User: The target is a rosid sirohydrochlorin ferrochelatase, possibly just one domain: MAQPSIRDAFGSCVQQGANRVIVSPFFLFPRRHWHQDIPSLTAEAAKEHPRVSYIITAPLGLHDLLVDVVDDRIQHCLSHVAGDADECAVCVGTSKCRLY
The starting design is a 76-residue minibinder: GPPPKFGLPIAIFKYERDGDENVYVIIVVAYPVPDDDDDDDDDAEAARALAAAVLHLIVEKLTKNKRFTPVAVLSP

Structure prediction before any mutation:
């Protein structure tokens, strides 16, 4: 079975009628080759579809919003343990969110 | 050495926004694959499986957001 590729995904978007394709890399710790590989693969894919524009976003990386996510997880669990909130969606049904 | 071992789990969404454009988003989950001569393929298989699992979880979350309509999930 062939590996998934940006070329095939880009072509699928165009087949669906895309005027613009946004490539969003989801990784926290990009190596140098990954910084170059996704732009290069996207540019190669886009050559076949010159009327379609594209954007490559910054990778997820250690985005400042991740700090807020960590804080949100902590605040929610603390509230639940204190009896001030229900379990979060991740913990519901597991009984894992408690003082040990 | 052998060619780089990497998988690119990919999901495609139609992205809804004001302005009436046909905007599509390609989510690419890249996982690190060691370049060294690690003889144990189990580590590469585990990394690939983790990346695919991460992609499916991302798809589940994004599908709950009305800006994202799932089109396809391409996983190795």
């Amino acid at each position: 079975m062939a590996q998934p590729s940006i070329r095939d995904a880009f072509g699928s978007c165009v087949q669906q009628g895309a005027n613009r394709v946004i490539v969003s890399p989801f990784f926290l710790f990009p190596r140098r080759h990954w910084h170059q590989d996704i732009p290069s693969l996207t540019a190669e894919a886009a050559k076949e579809h010159p009327r379609v524009s594209y954007i490559i976003t910054a990778p997820l990386g250690l985005h400042d919003l991740l700090v807020d996510v960590v804080d949100d997880r902590i605040q929610h669990c603390l509230s639940h343990v204190a009896g001030d909130a229900d379990e979060c969606a991740v913990c519901v049904g597991t009984s894992k969110c408690r003082l040990y | 050495g052998p060619p780089p071992k990497f998988g690119l789990p990919i999901a495609i969404f139609k992205y809804e926004r004001d302005g009436d454009e046909n905007v599509y988003v390609i989510i690419v989950v890249a996982y690190p694959v060691p370049d060294d001569d690690d003889d144990d393929d189990d580590d590469a298989e585990a990394a690939r499986a983790l990346a695919a699992a991460v992609l499916h979880l991302i798809v589940e979350k994004l599908t709950k957001n009305k800006r994202f309509t799932p089109v396809a999930v391409l996983s190795p």
Where does it sit?

Reply: Its second strand pairs with the target strand running from Arg20 to Phe27. Its first and third strands cover the target helix bearing Ile6, Ala9 and Cys13, while its own helix meets target Phe26. All structures and outcomes here are computed predictions, with no experimental check.

User: What does A30V+A72H do to the binder?

Reply: It is predicted to be beneficial and becomes the baseline. In strand 2, Ala30 touches target Phe27 and Trp34. Val30 touches Phe27 and Ile38 and adds backbone hydrogen bonds to Phe26 and Leu28, plausibly because valine favors strands. Position 72 has no steady contact either way, though neither edit is tested alone.

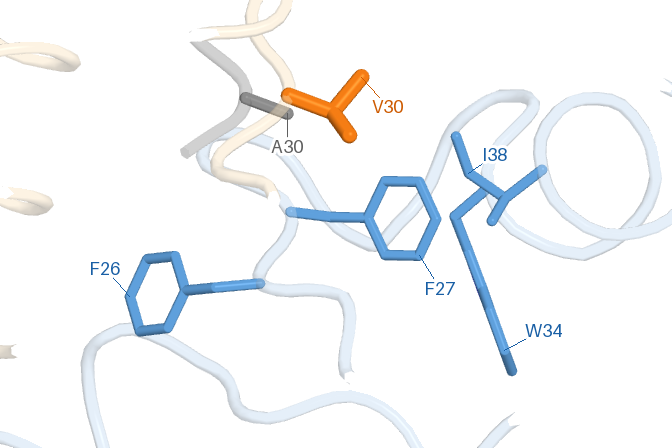
A30V with target Phe26, Phe27, Trp34 and Ile38, showing the old side chain in gray, the new in orange and the target in blue. Throughout, dashed lines are the polar contacts of just the one model drawn; the description keeps to bonds found in a majority of the models.

User: And I12Q+V28Y?

Reply: This mutant is expected to be a much weaker binder. Gln12 in strand 1 replaces nonpolar packing on target Ala9 with hydrogen bonds to its backbone and to Ser12. Tyr28 reaches target Ile6, Val23 and Ile38 but loses valine's backbone bond to Ser24, so its bulk may disturb the strand pairing.

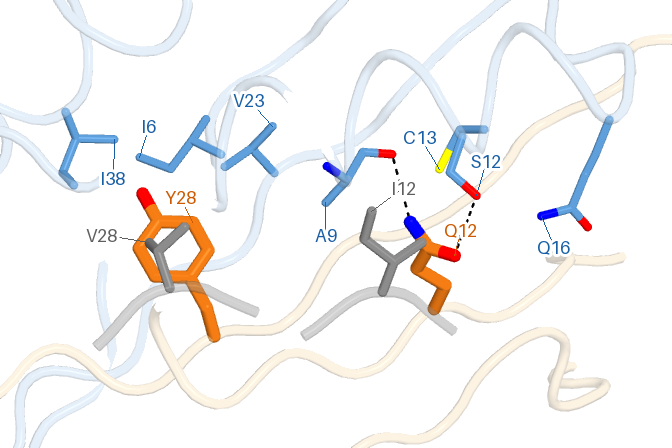
V28Y and I12Q with target Ile6, Ala9, Ser12, Val23 and Ile38.

User: What about G7D+Y24F+A51L+I58V?

Reply: It is predicted to be strongly deleterious. Phe24 keeps tyrosine's contacts, Asp7 meets target Gln3, Leu51 loses a faint touch on Leu28, and Val58 trades Leu65 for Phe26. Binder Val30 also loses target Ile38 and its backbone bond to Leu28, but no single cause stands out.

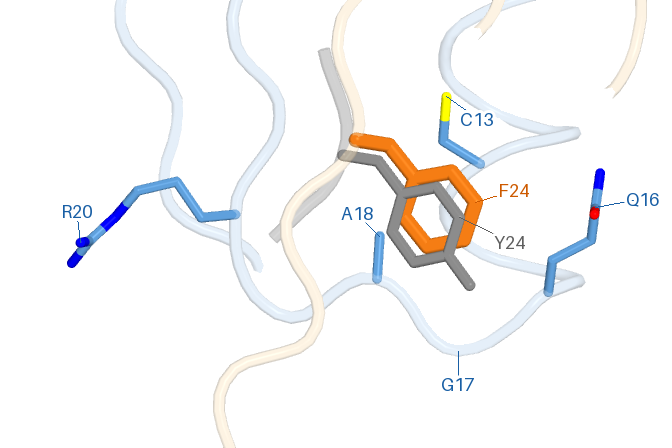
Y24F with target Cys13, Gln16 and Ala18.

User: How does I12A+Y24F+V29I+L50V fare?

Reply: It is predicted to be neutral, so the baseline stays. Ala12 gives up most of isoleucine's packing on the target helix, while Ile29 and Val50 retain target Phe26 and Leu28. Phe24 still lies against target Cys13, Gln16 and Ala18, suggesting that the hydroxyl is dispensable.

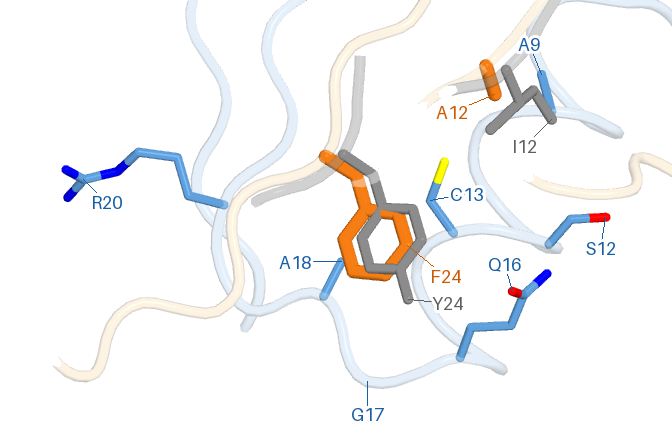
Y24F and I12A with target Ala9, Cys13, Gln16 and Ala18.

User: What happens with L8F+E21R?

Reply: The mutant is predicted to be harmless, without any gain. Phe8 in strand 1 rests on target Ser5, Ile6 and Leu41, where leucine makes only light contacts. In the loop, Arg21 loses glutamate's faint touch on target Asn19.

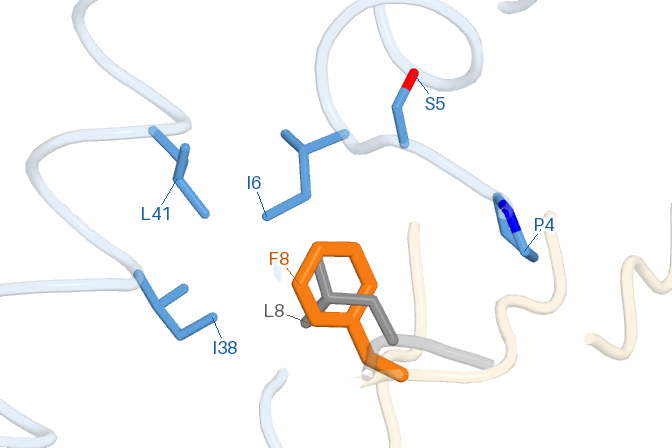
L8F with target Ser5, Ile6 and Leu41.

User: And I12V+I27L+V28K+V71F?

Reply: It is predicted to destabilize the complex. Lys28 keeps the backbone bonds but exchanges target Pro25 for Ile6, bringing a charge toward a nonpolar surface, which may be costly. Val12 loosens from target Ala9 and Cys13, Leu27 leans on Ser24, and Phe71 retains Gln16.

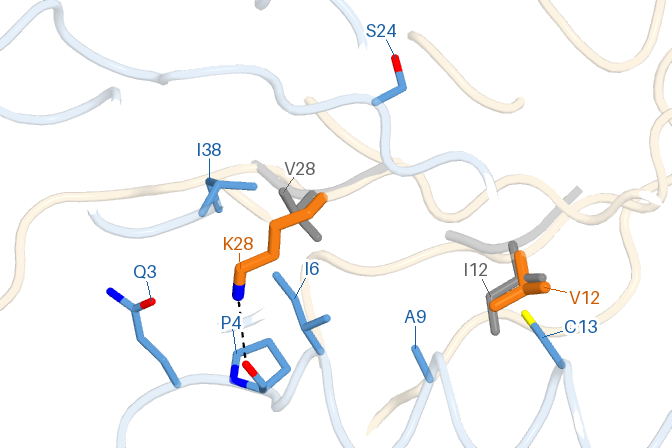
V28K and I12V with target Ile6, Ala9, Cys13 and Ser24.

User: What does I27Q+L57S change?

Reply: It comes out level by the score. Ile27 only grazes target Ser24, whereas the amide of Gln27 hydrogen-bonds to its side chain and backbone. In the helix, Ser57 loses leucine's contact with target Val69. The effects may cancel, or both may be small.

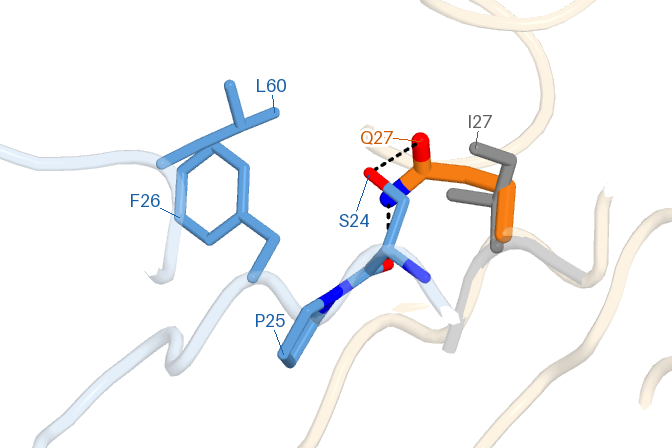
I27Q with target Ser24, Pro25 and Phe26.

User: How about L8I+K61Q?

Reply: This pair is predicted to be neutral. Ile8, like leucine, only brushes target Pro4 and Ile6. Gln61 in the helix drops lysine's marginal contacts with target Asp68 and Asp72, which seem to contribute little.

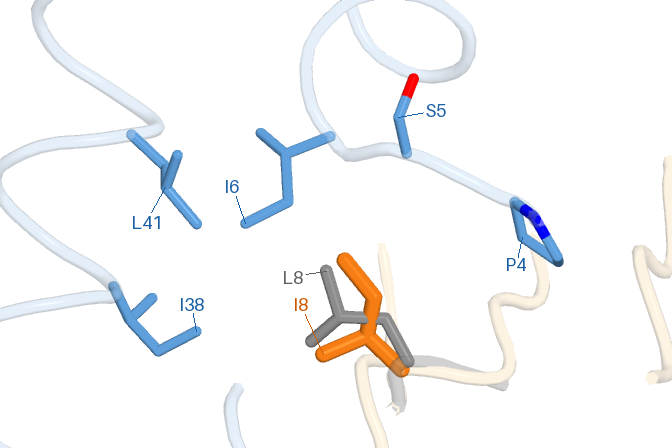
L8I with target Pro4, Ser5 and Ile6.

User: What about P4K+S75V?

Reply: It is superior by the score and is carried forward. These terminal loop positions skim target Gln3 and Pro4, respectively, both before and after. Binder Asn22 gains a hydrogen bond to target Asn19, but the local contacts do not explain the improvement.

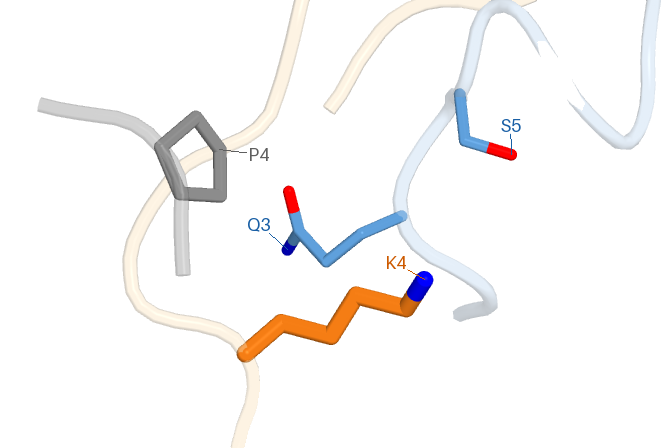
P4K with target Gln3 and Ser5, the old binder laid onto the new pose.

User: And P9N+I27Q+V33K+E45R?

Reply: The combination is predicted to stabilize the complex and becomes the baseline. Gln27 again hydrogen-bonds to target Ser24, Lys33 newly grazes Gln3, and positions 9 and 45 remain without steady contact. Binder Tyr24 also bonds to the backbone of target Gln16. Replacing Pro9 might regularize strand 1, but the credit belongs to the group.

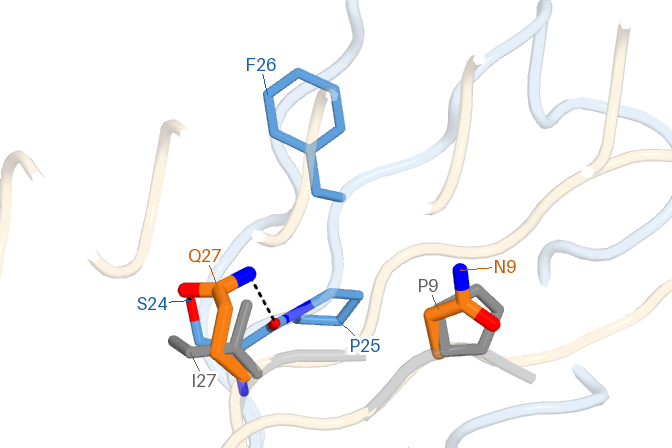
I27Q and P9N with target Ser24, Pro25 and Phe26.

User: What does E21L+A51G do?

Reply: It is predicted to be neutral. Leu21 exchanges a salt bridge with target Arg20 for packing on Asn19, and Gly51 stays as marginal to Leu28 as alanine. The salt bridge appears optional.

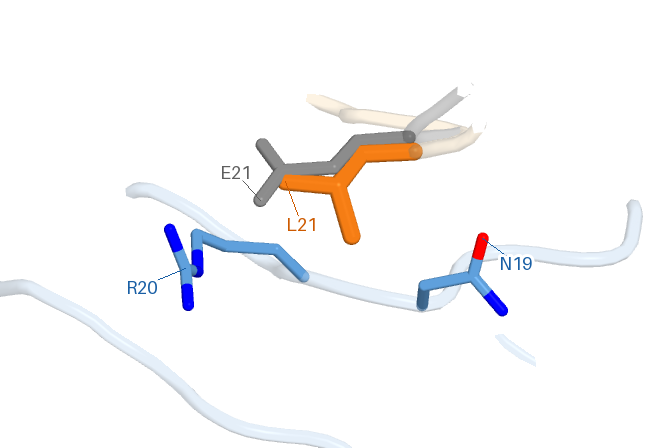
E21L with target Asn19 and Arg20.

User: And Y31F+P32A+V71N+P76D?

Reply: This mutant is expected to bind about as well as the baseline. At the end of strand 2, Phe31 keeps target Leu28, while Ala32 keeps Phe29 but loses Trp34. Asn71 turns packing on target Gln16 into a hydrogen bond, and Asp76 stays against Pro4. These edges seem tolerant.

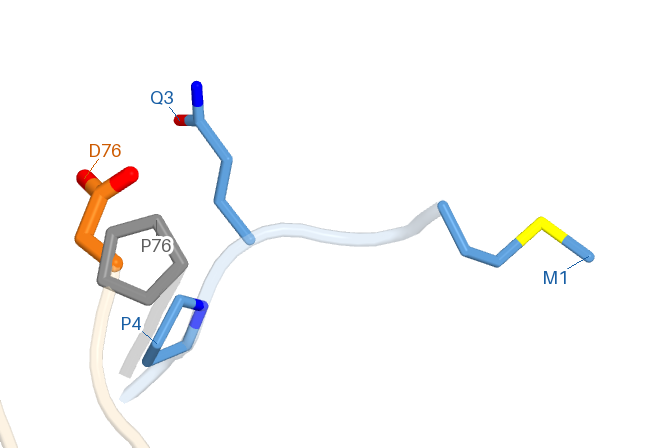
P76D with target Met1, Gln3 and Pro4.

User: How does I26Q+P76R fare?

Reply: It is predicted to be harmful. Ile26 sits between the target's helix and strand, against Ala9, Phe10, Cys13, Val21 and Val23. Gln26 loses Phe10 and Cys13 and places an amide in this hydrophobic pocket, the likelier cause. Arg76 retains target Pro4 and adds Gln3.

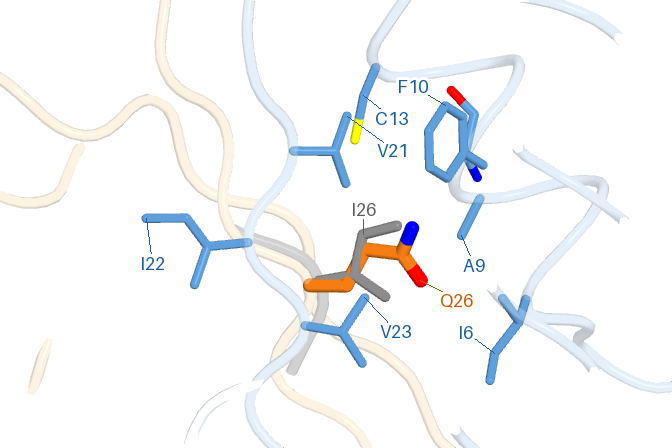
I26Q with target Ala9, Phe10, Cys13, Val21 and Val23.

User: What about N22V+Q27S?

Reply: The predicted effect is neutral. Val22 loses asparagine's hydrogen bond to target Gly17 but preserves the backbone pairing with Asn19 and Arg20. The shorter Ser27 gives up the bonds to target Ser24. Neither amide looks essential.

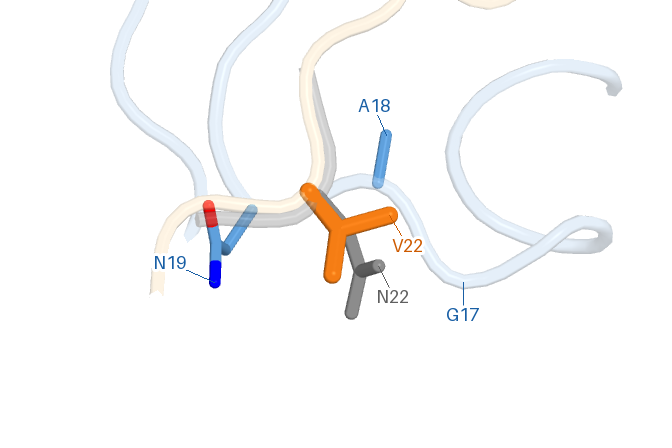
N22V with target Gly17, Ala18 and Asn19.

User: And I12A+V23I+Y31F+P76I?

Reply: It is inferior by the score. Ile23, Phe31 and Ile76 keep their partners, target Ile22, Leu28 and Pro4. Ala12 withdraws from the target helix, and binder Ile10 also loses target Ala9. Similar losses are tolerated in the earlier I12A mutant, so the cause is unclear.

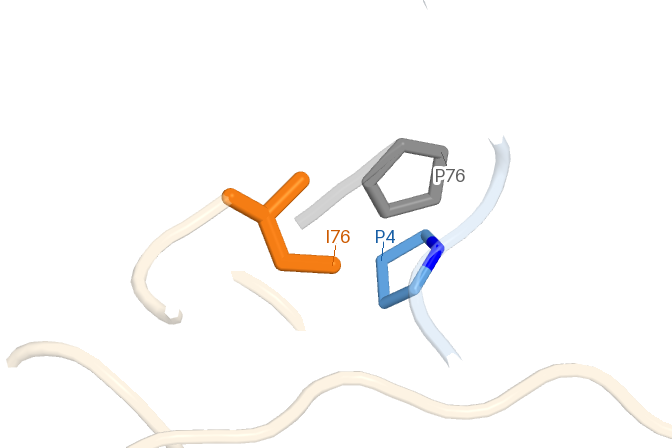
P76I with target Pro4, the old binder laid onto the new pose.

User: What happens with L8F+Y24R+Y31F+K33R?

Reply: It is predicted to destabilize the complex greatly. Arg24 still touches target Cys13 and Ala18 and hydrogen-bonds to Gln16, but substitutes a charged chain for a ring. Phe8 adds target Ile38 and Leu41, Phe31 leaves Leu28, and Arg33 still skims Gln3. Binder Val30 loses its backbone bond to target Phe26. Since L8F and Y31F each appear in neutral mutants, Y24R is the main suspect.

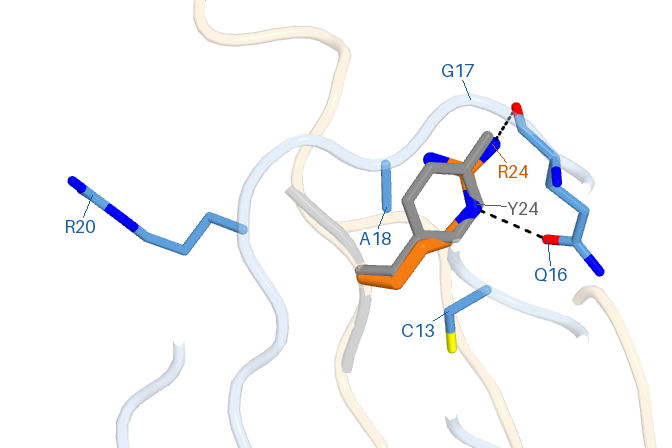
Y24R with target Cys13, Gln16 and Ala18.

User: How about A47K+L50F?

Reply: These helix edits are predicted to be harmless, and the baseline stands. Phe50 keeps target Leu28 and adds Leu62, while position 47 shifts a light touch from Leu28 to Phe29. There seems to be room for a ring, but no reward.

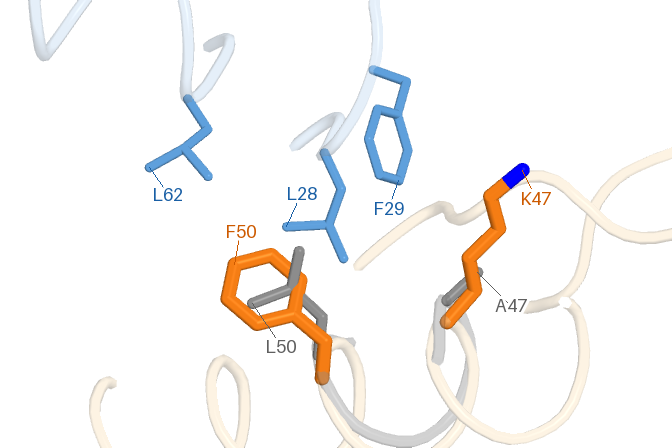
L50F and A47K with target Leu28, Phe29 and Leu62.

User: And I12V+I26Y?

Reply: This mutant is expected to be a far weaker binder. Tyr26 reaches target Ile6 and hydrogen-bonds to Thr42 but loses Cys13, and the smaller Val12 loosens from Ala9 and Cys13. The ring may be too large for the pocket, although I12V could share the blame.

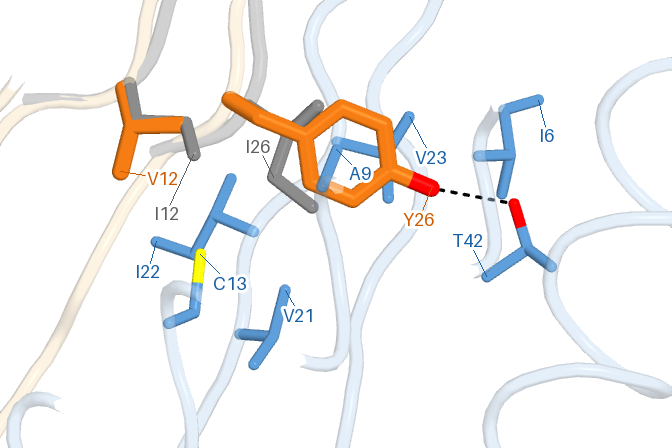
I26Y and I12V with target Ile6, Ala9, Cys13, Val23 and Thr42.

User: Which design is best overall?

Reply: The one combining A30V+A72H, P4K+S75V and P9N+I27Q+V33K+E45R. It is far superior to the start by the score, and its interface is confidently predicted.
Its sequence is: GPPKKFGLNIAIFKYERDGDENVYVIQVVVYPKPDDDDDDDDDARAARALAAAVLHLIVEKLTKNKRFTPVHVLVP

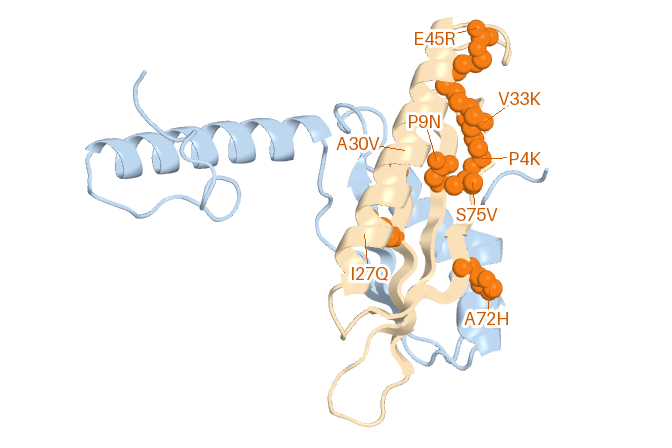
The final complex, with the target pale blue, the binder pale orange and side chains changed from the start as orange spheres.

User: So what does this target want from a binder?

Reply: The predictions favor an unbroken strand, binder residues 22 to 30, paired with target Asn19 through Leu28. Along it they favor an aromatic ring at 24 against target Cys13 and Ala18, isoleucine in the pocket at 26, and compact valines at 28 and 30. Binder Phe6, Ile10 and Ile12 add nonpolar cover over the target helices, while Leu50, Val54 and Ile58 cover target Leu28 and Phe26.

Binder positions 8, 21, 22, 27 and 50 accept some variety, and extra side-chain hydrogen bonds bring no dependable gain. The predictions argue against arginine at 24, glutamine or tyrosine at 26, and lysine or tyrosine at 28, though each of these is tested only alongside other edits.